# Antibody variants against holo-[acyl-carrier-protein] synthase

Target, holo-[acyl-carrier-protein] synthase: MIVGIGLDVVELSRMEKLLAGPGNDRFVARVLTEQESKRLGSLQLRRRLEFISGRFAAKEAVVKAIGCGIGAVVGFKDIEVLSDKLGKPICSLSEASIKRLGWASDSYKIHIAITHERSLAAATVVIEK

Starting antibody Fv, numbered sequentially along each chain: VH: QVQLQESGPGLVKPSETLSLTCTVSGFASLLTDYHWVRQAPGKGLEWLGVIDNGGNTEYNTPFTSRLTISVDTSKNQFSLKLSSVTAADTAVYYCARSDFLIIDHWGQGTLVTVSS VL: EIVLTQSPDFQSVTPKEKVTITCRASQSISVGLHWYQQKPDQSPKLLIKHATELQSGIPSRFSGSGSGTDFTLTINSLEAEDAATYYCQQNYSDPWTFGQGTKLEIK

All structures and binding changes described here were computed rather than measured.

## 1. VH L101G and VL S30L

VH Leu101 rested against target Leu18, while VL Ser30 had no stable contact. Together, the mutations yielded a binder predicted to grip far less firmly than the starting parent sequence. No reliable pose emerged. Glycine may have removed useful packing, but neither mutation was isolated.

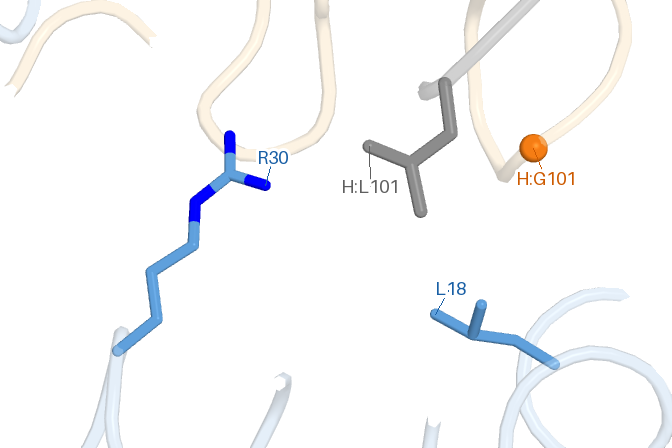
VH L101G, with the old side chain gray, the new residue orange, and target Leu18 and Arg30 blue. Each close-up shows one of several predicted models, with close polar atoms joined by dashes; the discussion ignores those that don't recur across predictions.

## 2. VH L101Y

The same CDR-H3 leucine beside target Leu18 became tyrosine. Predicted binding was judged better, and this design became the parent sequence. The ring kept that contact and reached target Phe27, while the tyrosine also hydrogen-bonded to target Arg30. Combining a broad hydrophobic face with a polar tip probably suited this mixed surface.

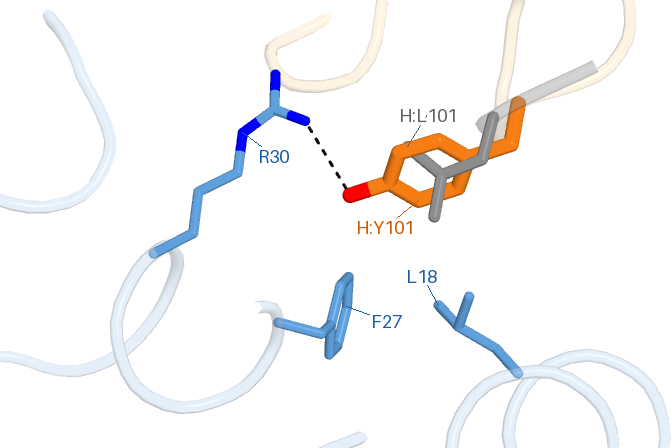
VH L101Y with target Leu18, Phe27 and Arg30.

## 3. VH L31V and VL E53W

VH Leu31 touched target Phe27, Arg30, Phe56 and Phe76, and VL Glu53 formed a salt bridge with target Lys17. Modelled binding deteriorated versus the parent sequence. The shorter valine lost target Phe27 and Arg30, and tryptophan replaced the charge pair with packing. Either loss could have mattered.

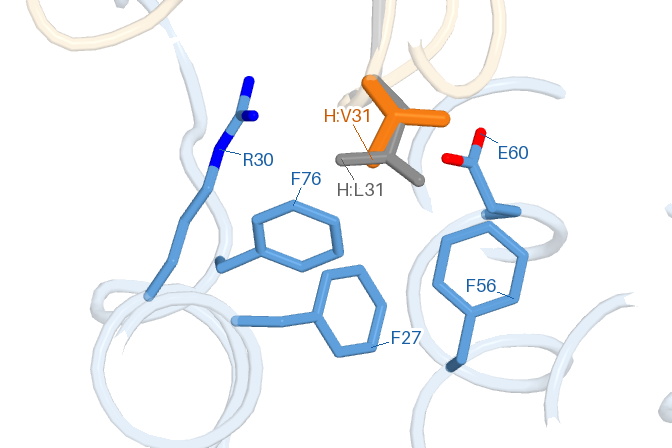
VH L31V with target Phe27, Arg30, Phe56, Glu60 and Phe76.

## 4. VH L31I and VH D52E

VH Leu31 lay among those target phenylalanines, while VH Asp52 in CDR-H2 only grazed target Arg30. The mutations yielded a binder predicted to grip far more firmly, and both were carried forward. Isoleucine kept most of the packing, though not with target Phe27. The longer glutamate formed salt bridges with target Arg26 and Arg30, a plausible benefit, although credit belonged to the pair.

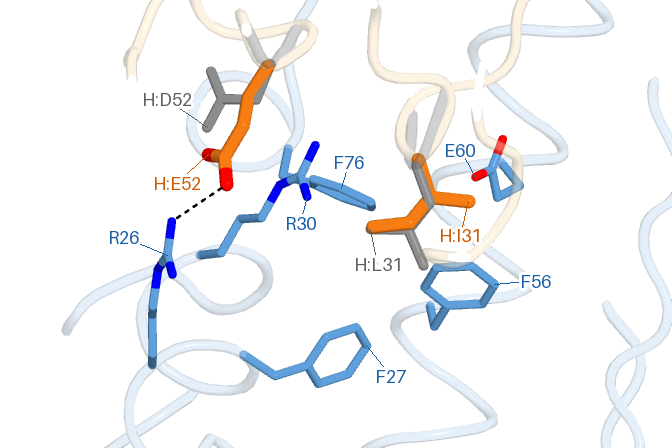
VH L31I and D52E with target Arg26, Phe27, Arg30, Phe56, Glu60 and Phe76.

## 5. VH L30I and VH N53S

VH Leu30 in CDR-H1 nestled among target Lys59, Glu60, Val63, Gly75 and Phe76, and VH Asn53 touched target Ala72. Predicted binding was judged far worse than the parent sequence's. Without a dependable pose, contacts could not explain why.

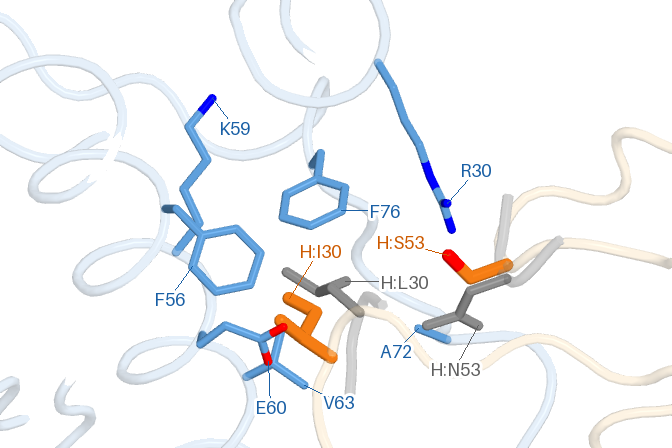
VH L30I and N53S overlaid on the parent pose, with target residues including Glu60, Val63, Ala72 and Phe76.

## 6. VH Y101L

This reversion removed the tyrosine that met target Leu18, Phe27 and Arg30. Computed binding deteriorated sharply versus the parent sequence. Leucine retained only target Leu18, supporting the idea that tyrosine's extra packing and hydrogen bond mattered.

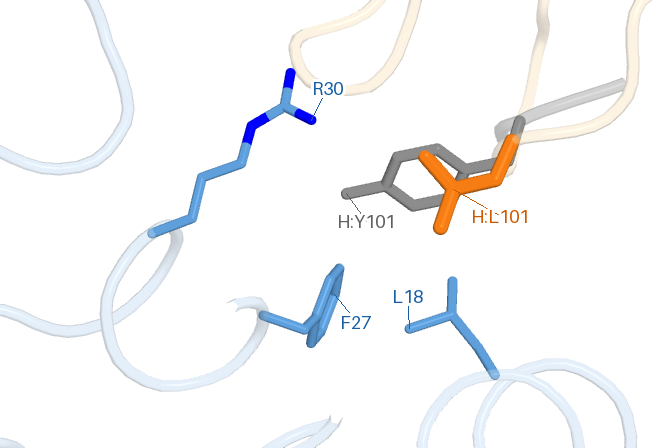
VH Y101L with target Leu18, Phe27 and Arg30.

## 7. VH E52Y

VH Glu52 paired with target Arg26 and Arg30. Tyrosine yielded a binder expected to grip less firmly than the parent sequence. It lay against target Arg30 but made neither salt bridge, suggesting that charge served these helical arginines better than bulk.

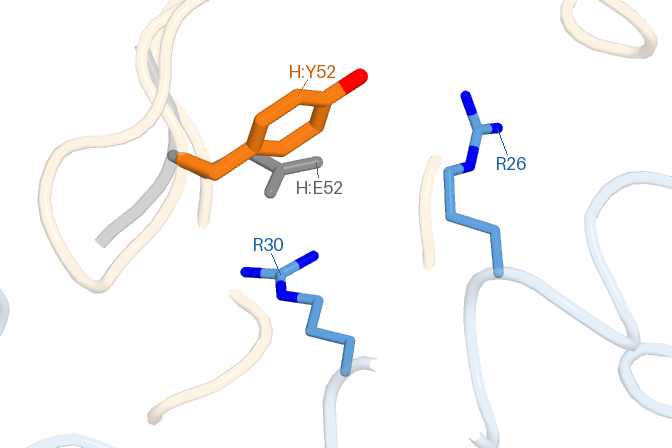
VH E52Y with target Arg26 and Arg30.

## 8. VH I31Q and VH Y101E

VH Ile31 touched target Arg30, Phe56 and Phe76, while VH Tyr101 met target Leu18, Phe27 and Arg30. Against the parent sequence, predicted binding was judged far worse. The pose was uncertain, but both mutations probably put polar groups where hydrophobic surface needed covering.

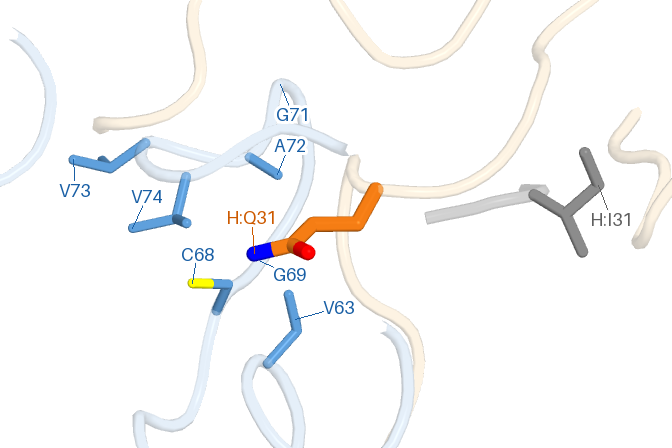
VH I31Q overlaid on the parent pose, with target residues including Val63, Cys68 and Val74.

## 9. VH S29R

VH Ser29 in CDR-H1 hydrogen-bonded to target Glu60. With arginine, modelled binding fell far below the parent sequence's. Despite its complementary charge, arginine found no lasting partner, perhaps because it was too long for the close approach serine made.

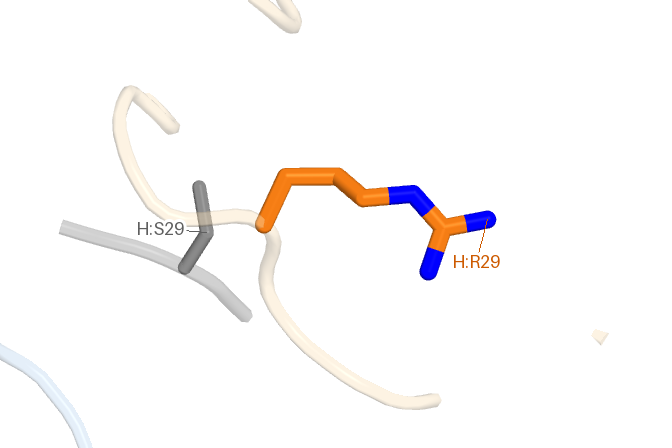
VH S29R, with the old binder overlaid on the new pose and no target residue near enough to draw.

## 10. VH L30E

VH Leu30 filled the pocket by target Val63 and Phe76, its backbone hydrogen-bonding to target Arg30 and Glu60. Glutamate yielded a binder predicted to grip far less firmly than the parent sequence. The pose shifted, those bonds disappeared, and the new carboxylate sat near target Glu60. Charge repulsion and lost hydrophobic packing probably both contributed.

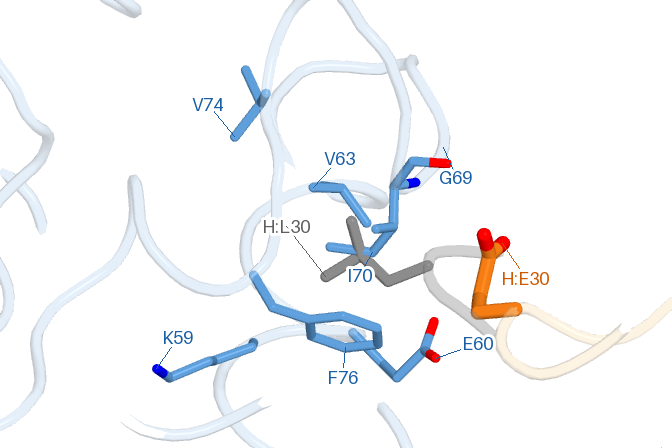
VH L30E with target residues including Glu60, Val63, Ile70 and Phe76.

## 11. VH Y34M

VH Tyr34 in CDR-H1 leaned on Ile70 in a target loop. The methionine design's predicted binding was judged far worse than the parent sequence's. No trustworthy pose resulted, so a need for the rigid ring remained conjecture.

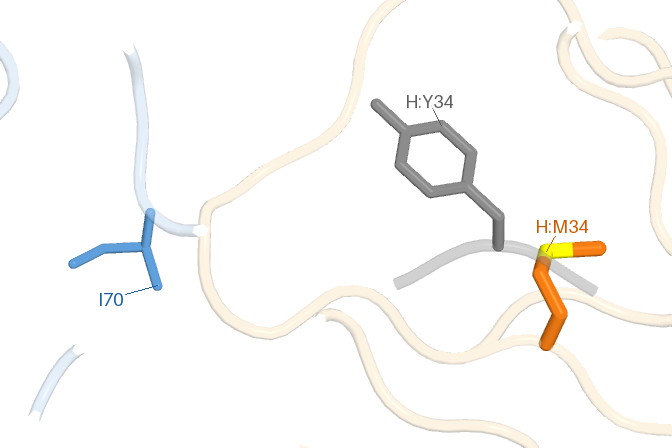
VH Y34M with target Ile70.

## 12. VH N53D

VH Asn53 in CDR-H2 touched target Ala72. With aspartate, computed binding deteriorated greatly versus the parent sequence. That contact gave way to a salt bridge with target Arg30, which did not explain the decline. Possibly the added charge was unfavorable because VH Asp33 and VH Glu52 already engaged that arginine.

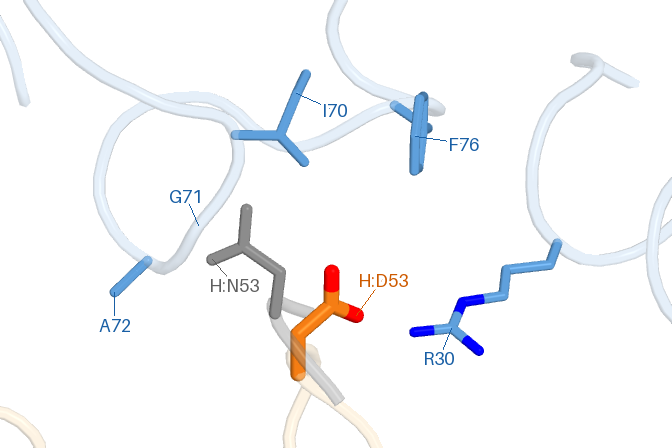
VH N53D with target residues including Arg30, Ile70 and Ala72.

## 13. VH L30I

The leucine against target Val63 and Phe76 became isoleucine, this time alone. The resulting binder was predicted to grip far less firmly than the parent sequence. The pose shifted, and the backbone hydrogen bonds to target Arg30 and Glu60 vanished. Isoleucine branches nearer the backbone, so the pocket apparently required leucine's shape as well as its hydrophobicity. This mutation could have sufficed to explain design 5.

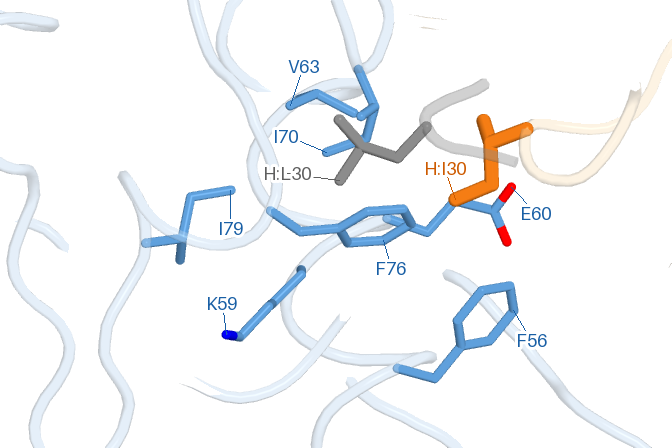
VH L30I with target residues including Phe56, Glu60, Ile70 and Phe76.

## 14. VH I31Q

VH Ile31, which contacted target Arg30, Phe56 and Phe76, was now mutated alone. Predicted binding was judged far worse than the parent sequence's. No reliable pose emerged, but burying a polar amide among aromatic rings was probably costly.

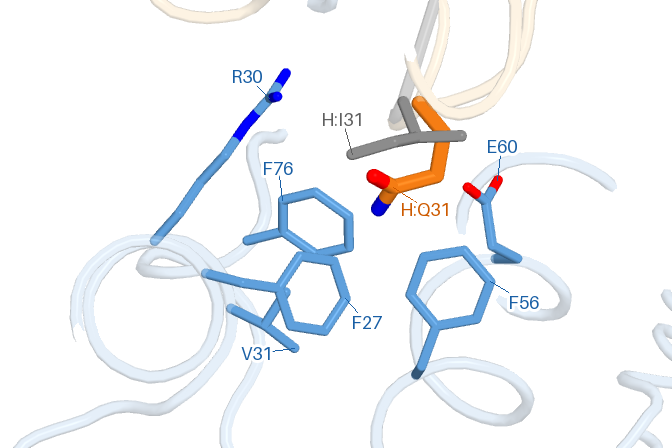
VH I31Q overlaid on the parent pose, with target residues including Phe27, Phe56 and Phe76.

## 15. VH E52D and VH Y101G

VH Glu52 bridged target Arg26 and Arg30, and VH Tyr101 contacted target Leu18, Phe27 and Arg30. Modelled binding deteriorated steeply versus the parent sequence. The pose was unresolved. Shortening both residues may have withdrawn partners from target Arg30, but their effects could not be separated.

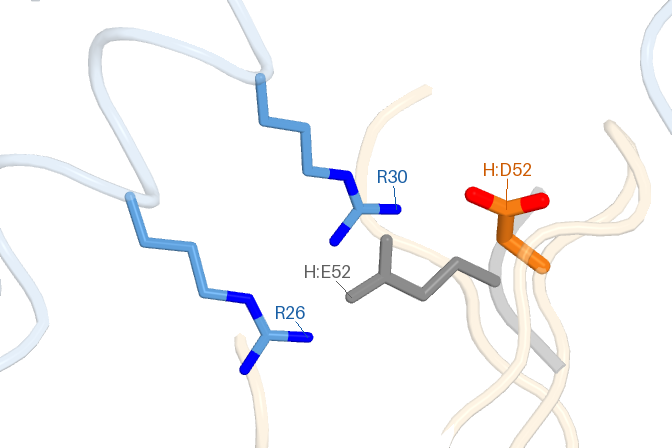
VH E52D overlaid on the parent pose, with target Arg26 and Arg30.

## 16. VH E58Y and VL G32L

VH Glu58 in CDR-H2 only brushed target Arg26, and VL Gly32 in CDR-L1 had no consistent contact. The mutations yielded a binder predicted to grip more firmly, which became the parent sequence. Tyrosine settled against target Arg26, leucine grazed target Lys17, and VL His50 regained contact with that lysine. Added packing against these long side chains may have helped, though neither mutation was tested alone.

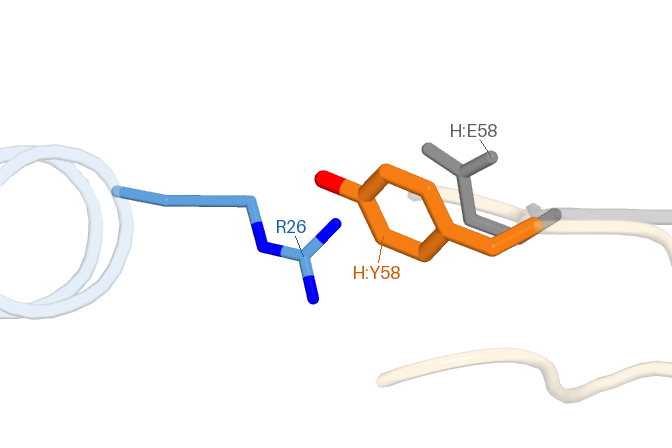
VH E58Y with target Arg26.

## 17. VL L32I

VL Leu32 lightly touched target Lys17. With isoleucine, predicted binding was judged about equivalent, and the parent sequence was retained. The contact stayed marginal, probably leaving branching unimportant here.

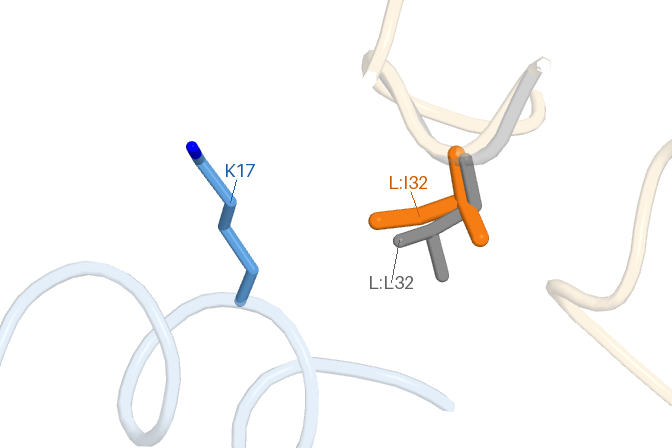
VL L32I with target Lys17.

## What the target wants from a binder

Design 16 was the best overall, predicted to bind far better than the start. It carried VH L31I, D52E, E58Y and L101Y, plus VL G32L.

Its sequence: VH: QVQLQESGPGLVKPSETLSLTCTVSGFASLITDYHWVRQAPGKGLEWLGVIENGGNTYYNTPFTSRLTISVDTSKNQFSLKLSSVTAADTAVYYCARSDFYIIDHWGQGTLVTVSS VL: EIVLTQSPDFQSVTPKEKVTITCRASQSISVLLHWYQQKPDQSPKLLIKHATELQSGIPSRFSGSGSGTDFTLTINSLEAEDAATYYCQQNYSDPWTFGQGTKLEIK

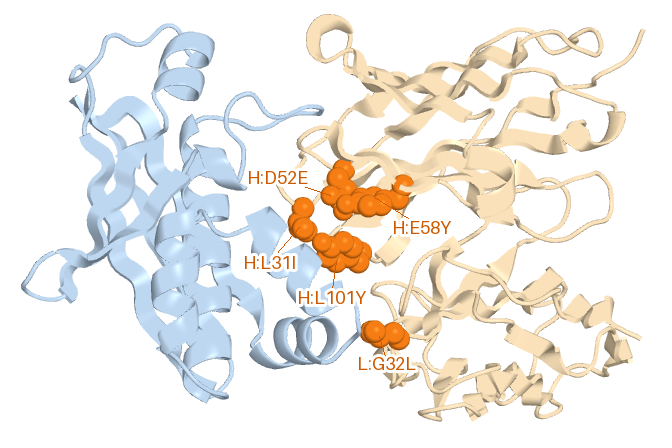
The final complex, with the target pale blue, the binder pale orange, and side chains differing from the start as orange spheres.

The predictions favored a closely fitted CDR-H1: a small hydrogen-bonding serine at VH 29 for target Glu60, leucine at VH 30 against target Val63 and Phe76, a hydrophobic residue such as isoleucine at VH 31, and tyrosine at VH 34 against target Ile70.

Around target Arg30, they favored glutamate at VH 52 and tyrosine at VH 101, whose ring also covered target Leu18 and Phe27. VH Tyr58 and VL Leu32 were favored as a pair, with isoleucine tolerated at VL 32. VH Phe100 supplied further packing, and VH Asp33, VL Glu53 and VL Asp94 supplied salt bridges, though none of these was mutated alone.

The predictions argued against polar replacements at VH 30 or 31, isoleucine at VH 30, arginine at VH 29, aspartate at VH 53, and removing the rings at VH 34 or 101. Matching charge or hydrophobicity appeared to help only when the side chain also fitted its surroundings.